# Antibody Fv mutants against the KDM5C ARID domain

The target is the ARID domain of mouse lysine-specific demethylase 5C.

Target sequence: TRVKLNYLDQIAKFWEIQGSSLKIPNVERRILDLYSLSKIVVEEGGYETICKDRRWARVAQRLNYPPGKNIGSLLRSHYERIVYPYEMYQS

Starting Fv, numbered sequentially along each chain: VH: QVQLQESGPGLVKPSQTLSLTCSFSGFSDSSSEGAIGWIRQPSGKGLEWLAYINFKDKKYYNPSLKSRLTISKDTSKNQVSLKITSVTAADTAVYFCARQSYLAFAYWGQGTLVTVSS VL: DIQMTQSTSSLSASVGDRVTITCRASQRINFILAWYQQKPGKAVKLLIYYARFLWSGVPSRFSGSGSGTDYTLTISSLQQEDFATYFCQQSFNSLVTFGQGTKLEIK

Here is the predicted structure of the unmutated complex.
């Protein structure tokens, strides 16, 4: 919980620095857990590996989303837009 | 579908204030990528960013021009306006409005020419 | 202020050529860089965002790369419709600057 809250605070600050503000999207009527998304992407080998191996559906499964059309694709889109630039900023 | 349209005076005399309006549709300004900005291009020259305003009405200006610029938004009319005070011939340009997505200007209007001449 | 320099103002190439356009930032911009295409009388078009990702509808012959201060746009096999002016742009830390542009002309 403390680690998750710190993560959310840091990514929100990043977006403010870029002249924007963070709005966390809903996926399947739940607020998307950006911390867990980021953690799972790292565990799966990173954004590049997941795209190359076409495993975004597995990321959705690990986030406990039902199997279904385009949830993996939607998660990829949200990661690209919101998390990817923050992680590039940190590296 | 995202659309932007610039409206401006065409001709402005030196020392006057140039007022521009960007009318937009096809997106919500409540998202993290909803900023609308202004970019200009003098004939035969490059692109120069002027200002943008985000969905929380935070305003950002090109530091070299900041004292002369005012950007504002009217959400009820889906419009973003820019004023440039004390214009000179150096302000003659095509003026574009554009909407940000992914920290880039993803959607552009066609531009409107403004000529500063006596 | 972060200055963006496109050292080549004009470049001549033939259809089918591989073309590389470069852009240099005066300080690190952490991949917050975009590439645009502009043709006379046409709207400016976004090609690449976050230094490397293709914008919607952009042909796969376009690619972006780079890190730190040095970034490139590559067209792998030049087509007739690719003759245009190309601009890089940074938006790191909320302020925006464009490179001066590189005009790609038919040889």
């Amino acid at each position: 919980t403390r680690v998750k809250l710190n993560y959310l605070d840091q990514i929100a600050k990043f977006w403010e620095i870029q002249g924007s503000s963070l709005k966390i999207p809903n996926v399947e009527r739940r607020i998307l857990d950006l911390y867990s998304l980021s953690k799972i992407v790292v565990e799966e080998g990173g954004y590049e590996t997941i795209c190359k191996d076409r495993r975004w559906a597995r990321v959705a499964q690990r986030l406990n989303y039902p199997p279904g059309k385009n949830i993996g694709s939607l998660l990829r889109s949200h990661y690209e837009r919101i998390v990817y630039p923050y992680e590039m900023y940190q590296s | 579908q995202v659309q932007l349209q610039e409206s401006g005076p065409g001709l402005v005399k030196p020392s006057q204030t140039l007022s521009l309006t960007c009318s937009f549709s096809g997106f919500s300004d409540s998202s993290s990528e909803g900023a609308i900005g202004w970019i200009r291009q003098p004939s035969g020259k490059g692109l120069e960013w002027l200002a943008y305003i985000n969905f929380k009405d935070k305003k950002y200006y090109n530091p070299s021009l900041k004292s002369r610029l005012t950007i504002s938004k009217d959400t009820s009319k889906n419009q973003v306006s820019l004023k440039i005070t004390s214009v000179t011939a150096a302000d003659t340009a095509v003026y574009f409005c554009a909407r940000q997505s992914y920290l880039a200007f993803a959607y552009w209007g066609q531009g409107t020419l403004v000529t500063v001449s006596s | 202020d972060i200055q963006m320099t496109q050292s080549t103002s004009s470049l001549s190439a033939s259809v089918g050529d591989r073309v590389t356009i470069t852009c240099r930032a005066s300080q690190r911009i952490n991949f917050i860089l975009a590439w645009y295409q502009q043709k006379p009388g046409k709207a400016v078009k976004l090609l690449i965002y976050y230094a490397r990702f293709l914008w919607s509808g952009v042909p796969s012959r376009f690619s972006g790369s780079g890190s730190g201060t040095d970034y490139t746009l590559t067209i792998s096999s030049l087509q007739q419709e690719d003759f245009a002016t190309y601009f890089c742009q940074q938006s790191f830390n909320s302020l925006v600057t464009f490179g001066q542009g590189t005009k790609l002309e038919i040889k």

All structures and binding changes here are computational predictions, and none has been confirmed by measurement.

## The target's helical face and Gly19 loop

Once VL I32F is in place, the Fv is predicted to bind about as well as the template, the best design so far, which at this point is the starting Fv. VL Ile32 only grazes target Phe14 and Gln18, whereas phenylalanine rests against them and reaches Pro85 and Tyr89. VL Asn30 stops packing against target Tyr89, which may offset the gain. The template is unchanged.

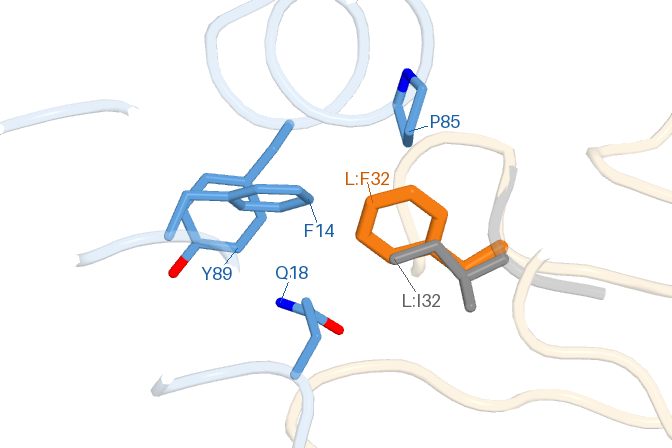
VL I32F, with the old side chain gray, the new one orange and target Phe14, Gln18, Pro85 and Tyr89 blue. Only one of the repeated predictions is pictured each time, with dashes for its possible hydrogen bonds; the discussion ignores those that don't recur across predictions.

Consider VH Y60H, which greatly worsens predicted binding and is dropped. Histidine lies against target Gly19 as tyrosine does, but VH Asn54 loses its hydrogen bond to that glycine's backbone, and CDR-H1 makes new contacts with target Lys23 and Arg81. The smaller, more polar ring may seat CDR-H2 less well on the target loop.

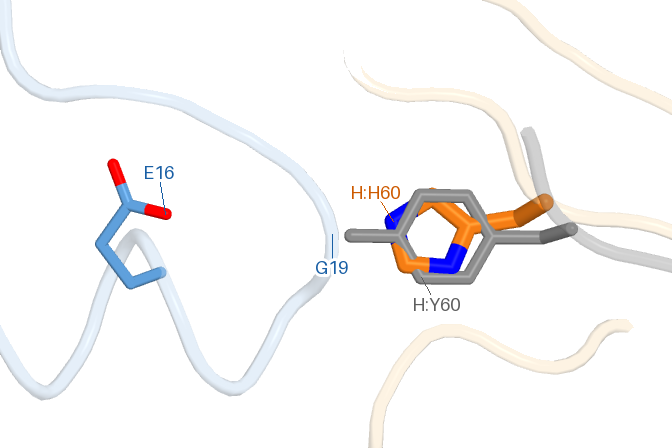
VH Y60H beside target Glu16 and Gly19.

With VH Y102F + VL R52K, the mutant is predicted to rank below the template and is not kept. Both mutations are conservative: phenylalanine still meets target Arg81, and lysine retains the salt bridge to target Glu48 and the hydrogen bond to Tyr84. However, CDR-H2 loses contacts with target Gly19 and Ser21. That shift may explain the result, but it cannot be assigned to either mutation.

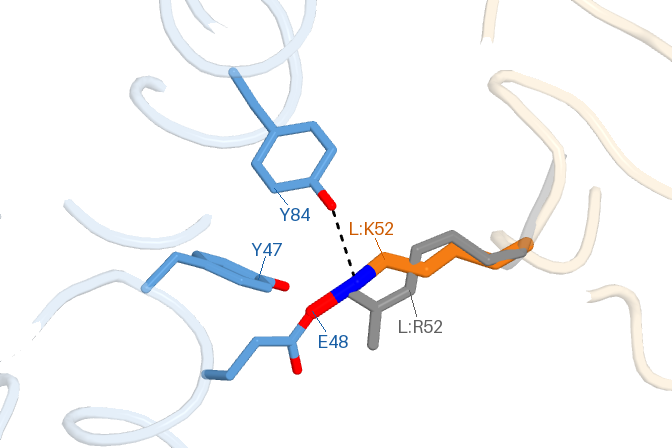
VL R52K with target Tyr47, Glu48 and Tyr84.

With VL N93I + S94H present, the Fv's modelled hold on the target stays about the same, so the template stands. VL Ile93 preserves asparagine's contact with target Ile17 and its backbone hydrogen bond to Gln18. VL His94 trades serine's packing against target Gln18 for hydrogen bonding to the Ile17 backbone. Reliance on main-chain atoms may make this stretch fairly tolerant.

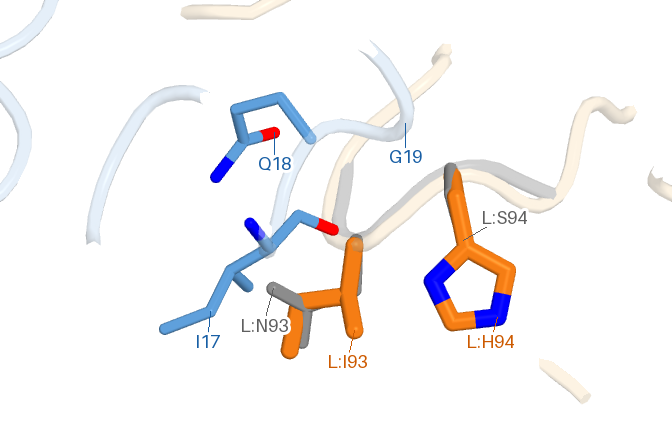
VL N93I + S94H along target Ile17, Gln18 and Gly19.

## Around target Arg81 and Tyr89

After VH E33K + VL N30M + VL R52L, the Fv is expected to hold the target far more loosely, and the mutant is discarded. In the template, VH Glu33 pairs with target Arg81, VL Asn30 hydrogen-bonds to the target Tyr89 backbone, and VL Arg52 pairs with target Glu48. The mutant cannot be placed reliably, so its contacts are unknown. Repulsion between the new lysine and target Arg81 is one plausible contributor.

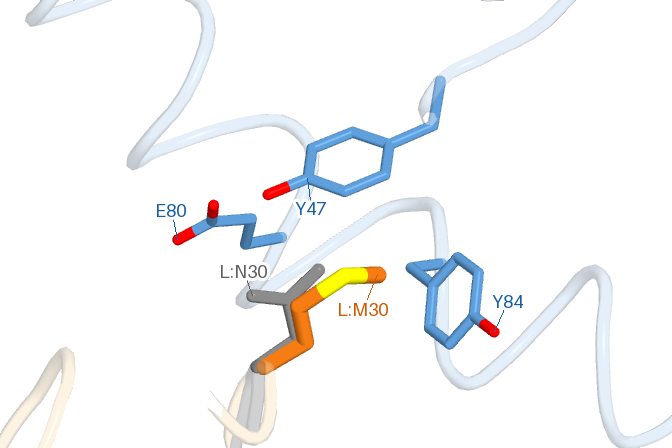
VL N30M, with the old binder laid onto the new pose, near target Tyr47, Glu80 and Tyr84.

The computed interaction between the target and the VH Y60T + VL F92Y mutant suffers badly, and the template stays. The original rings lie against target Gly19 and Tyr89, respectively, and no dependable pose shows what their replacements do. A need for tyrosine at VH 60 would fit both this result and Y60H, although the added hydroxyl at VL 92 may also matter.

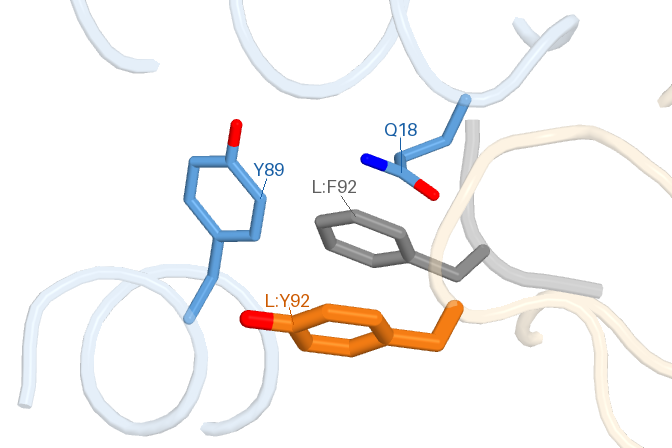
VL F92Y with target Gln18 and Tyr89.

Once VH Y102A + VL Y49I + VL N93T is introduced, predicted binding is much weaker, and the set is rejected. In the template, VH Tyr102 leans on target Arg81, the framework residue VL Tyr49 skims target Glu80, and VL Asn93 meets target Ile17 and Gln18. Removing the aromatic rings probably sacrifices contact surface, but the mutant's pose is too uncertain to show this.

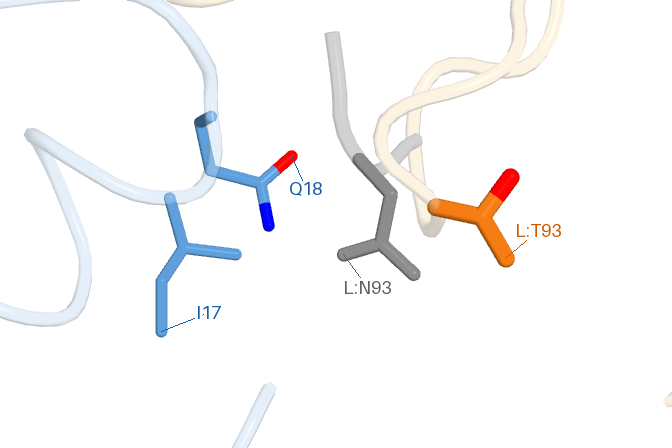
VL N93T beside target Ile17 and Gln18.

Consider VH S30E + VL Y50W, which sharply worsens modelled binding and is left out. VH Ser30 hardly reaches target Lys23, while VL Tyr50 hydrogen-bonds to the target Arg81 backbone and sits against Pro85. Tryptophan is bulkier and lacks the hydroxyl, so it may not fit there. The mutant has no trustworthy pose, and the glutamate could share the blame.

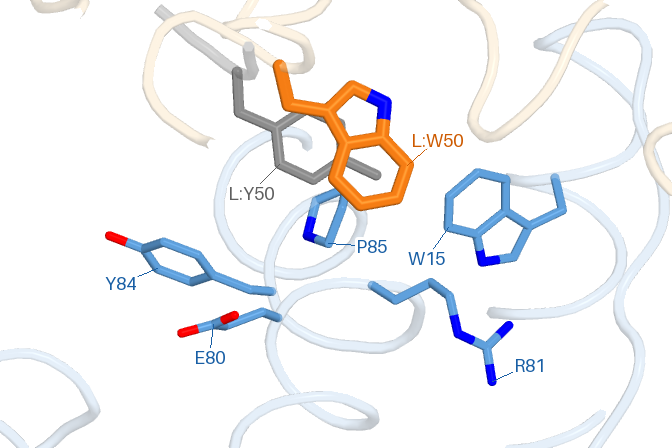
VL Y50W among target Trp15, Glu80, Arg81, Tyr84 and Pro85.

## CDR-L1 and CDR-L3

With VL N93G, the Fv probably ranks below the template in predicted binding, so asparagine stays. Glycine keeps the backbone hydrogen bond to target Gln18 but has no side chain to lay against Ile17, and VL Ser94 stops packing against target Gln18. Lost contact and a more flexible loop could account for a decline.

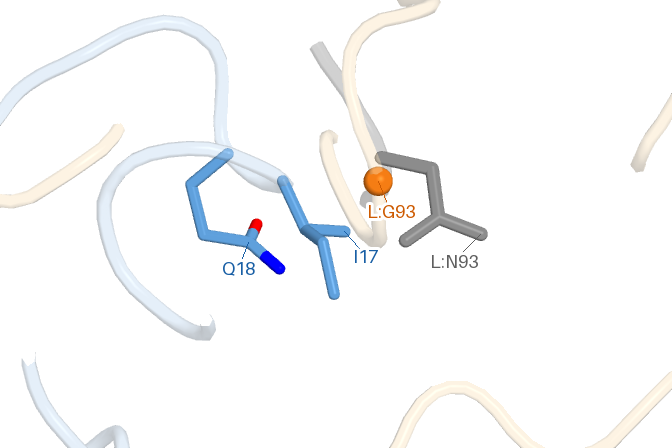
VL N93G next to target Ile17 and Gln18.

With VL N30F + I32F + S94A present, the Fv's hold is predicted to tighten, and this mutant becomes the template. VL Phe30 gives up asparagine's hydrogen bond but stays against target Tyr89. VL Phe32 covers target Phe14, Gln18 and Pro85, while VL Ala94 touches target Gln18 more lightly than serine does. The rings plausibly suit this largely nonpolar patch. Since I32F alone is about neutral, the gain seems to need at least one of its partners.

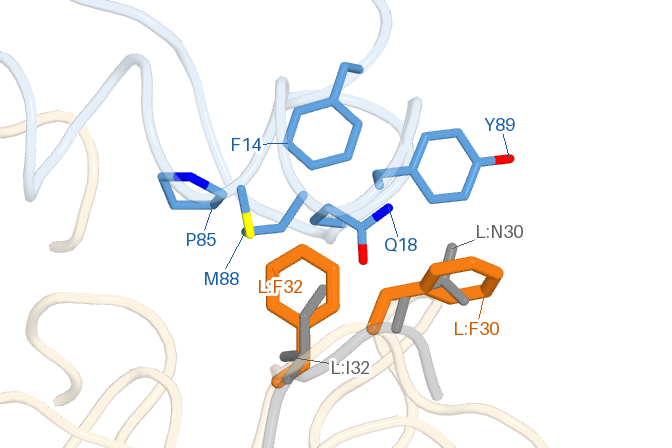
VL N30F + I32F with target Phe14, Gln18, Pro85, Met88 and Tyr89.

After VH Y52S + VL R28L + VL F92D, the modelled grip is looser than the template's, and none is carried forward. VH Tyr52 and VL Arg28 make only marginal contact, whereas VL Phe92 packs against target Tyr89. None of the replacements touches the target consistently. Exchanging a ring for a charge beside that tyrosine is a likely cause, though it is not tested alone.

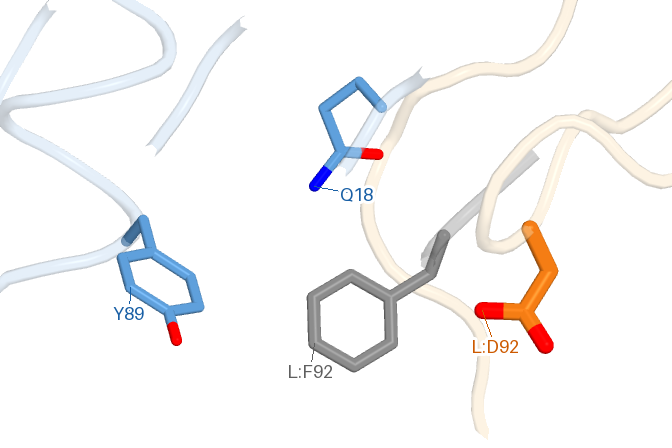
VL F92D near target Gln18 and Tyr89.

The predicted interaction between the target and the VL R52S + A94G mutant suffers, so the template is retained. Serine loses arginine's salt bridge to target Glu48 and its packing against Tyr84, although VH Tyr102 and VL Tyr49 gain contact with target Glu80. Glycine, like alanine, merely brushes target Ile17 to Gly19, but may loosen CDR-L3. This mutant does not separate the two effects.

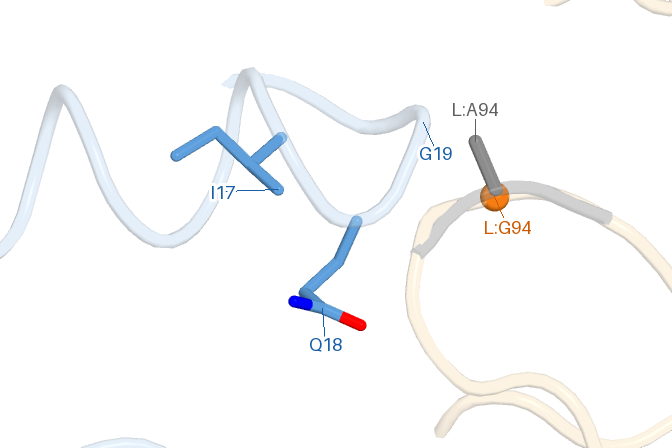
VL A94G along target Ile17, Gln18 and Gly19.

Once VL F31I is made, the Fv is predicted to bind more tightly, and it becomes the template. Phenylalanine packs only against target Met88, whereas isoleucine also engages Tyr84 and Pro85. The compact, branched side chain appears to nest better against the helix. Elsewhere, VH Glu33 regains its salt bridge to target Arg81, and VL Phe32 eases off target Gln18.

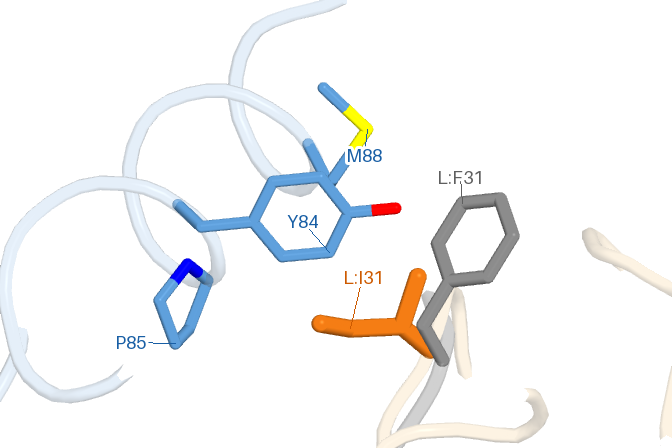
VL F31I with target Tyr84, Pro85 and Met88.

Consider VL F92L + L95T, which leaves computed binding about where it is and is not adopted. Leucine takes over phenylalanine's contact with target Tyr89, and VL 95 makes no lasting target contact as either residue. Alongside the aspartate mutant, this suggests that VL 92 needs nonpolar bulk more than an aromatic ring.

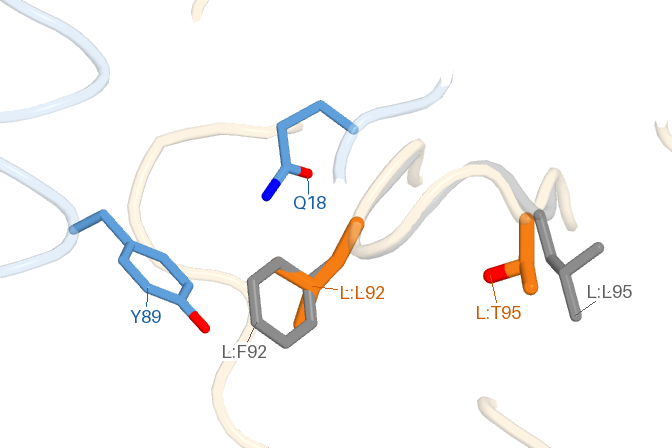
VL F92L + L95T with target Gln18 and Tyr89.

## CDR-L2 and the surrounding loops

With VH E33D + VL R52S, the mutant ranks slightly above the template in predicted binding and replaces it. Aspartate rests against target Arg81 without glutamate's salt bridge, and serine gives up arginine's contacts with target Glu48 and Tyr84. As in the earlier R52S mutant, VH Tyr102 and VL Tyr49 engage target Glu80, and here VL Phe32 also reaches target Tyr89. These gains may compensate, but neither mutation can be credited alone.

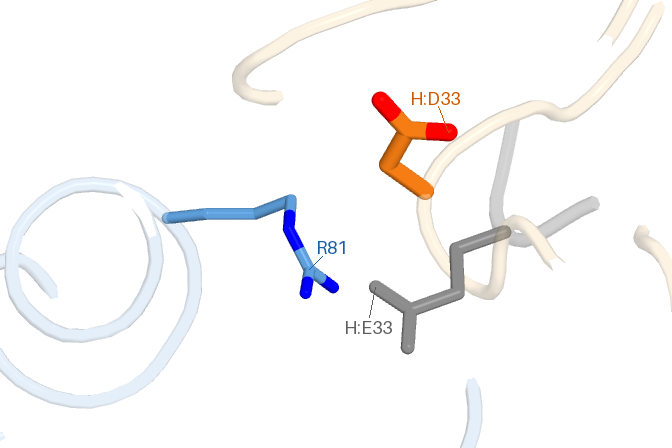
VH E33D beside target Arg81, with the old binder laid onto the new pose.

With VL F53M + A94I present, the Fv's hold is expected to loosen greatly, and the pair is dropped. VL Phe53 spans target Tyr47, Glu80 and Tyr84, but methionine keeps only Tyr84. VL Ile94 meets target Gln18 and Gly19 yet loses alanine's main-chain hydrogen bond to Ile17. VL Asn93 and CDR-L1 lose contacts too. The missing ring, crowding at VL 94, or both may be responsible.

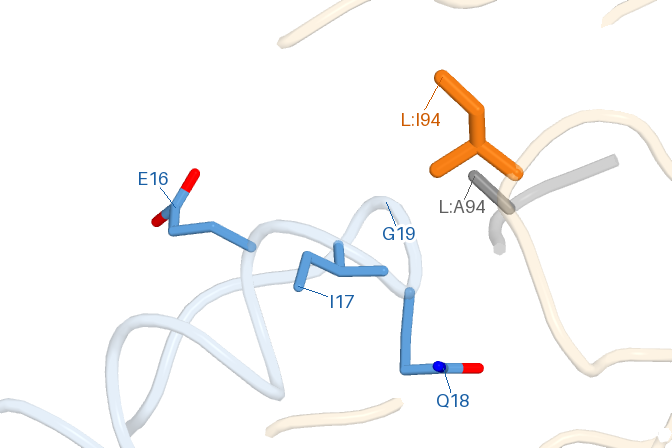
VL A94I along target Glu16, Ile17, Gln18 and Gly19.

After VH N54S + VL F53E + VL F92I, the Fv is predicted to hold on far more loosely than the template, which is kept. Serine loses asparagine's hydrogen bond to the target Gly19 backbone, while VL Ile92 still meets target Tyr89. VL Glu53 replaces a well-packed ring with a negative charge near target Glu48 and Glu80. Repulsion probably contributes, though the mutations are not separated.

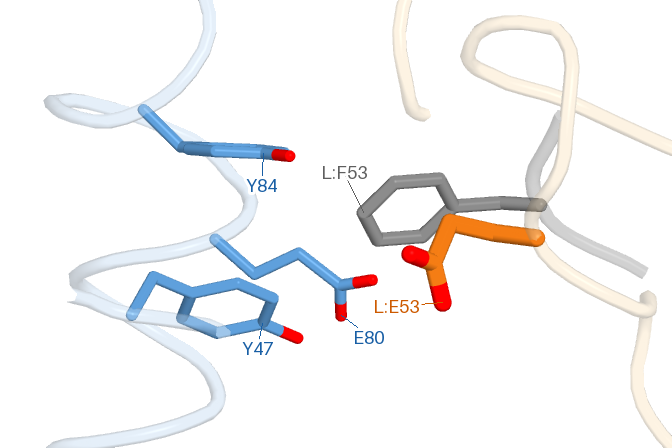
VL F53E with target Tyr47, Glu80 and Tyr84.

## The whole interface

The best design carries VH E33D and VL N30F + F31I + I32F + R52S + S94A. It is predicted to bind far better than the starting Fv, and its interface is modelled with confidence.

Final Fv: VH: QVQLQESGPGLVKPSQTLSLTCSFSGFSDSSSDGAIGWIRQPSGKGLEWLAYINFKDKKYYNPSLKSRLTISKDTSKNQVSLKITSVTAADTAVYFCARQSYLAFAYWGQGTLVTVSS VL: DIQMTQSTSSLSASVGDRVTITCRASQRIFIFLAWYQQKPGKAVKLLIYYASFLWSGVPSRFSGSGSGTDYTLTISSLQQEDFATYFCQQSFNALVTFGQGTKLEIK

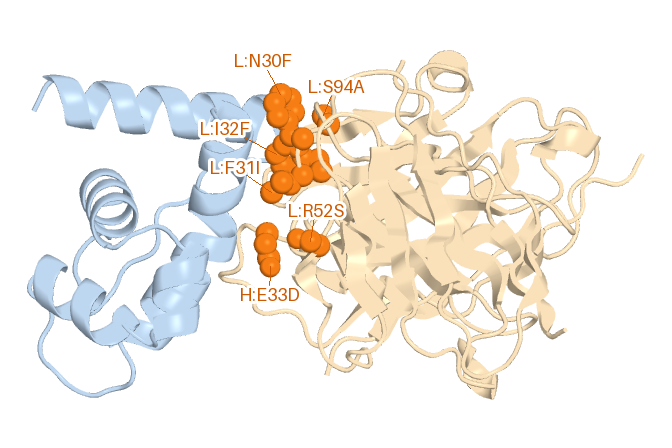
The final complex, with the target pale blue, the binder pale orange and side chains that differ from the start as orange spheres.

The predictions favor nonpolar coverage of target Phe14, Tyr84, Pro85, Met88 and Tyr89 by VL Phe30, Ile31 and Phe32, with Ile31 the only gain shown in isolation. They also favor phenylalanine or leucine at VL 92. Around target Glu80 and Arg81, they support keeping the rings of VH Tyr102 and VL Tyr49, Tyr50 and Phe53, although that evidence comes from combined mutations. An acidic VH 33 suits target Arg81, while the salt bridge from VL 52 is dispensable in at least one setting.

Along target Ile17 to Gly19, the predictions favor VH Tyr60 and hydrogen bonding from VH Asn54 and the CDR-L3 backbone. They argue against histidine at VH 60 and, less firmly, against lysine at VH 33, acidic residues at VL 53 or 92, glycine at VL 93 or 94, and isoleucine at VL 94.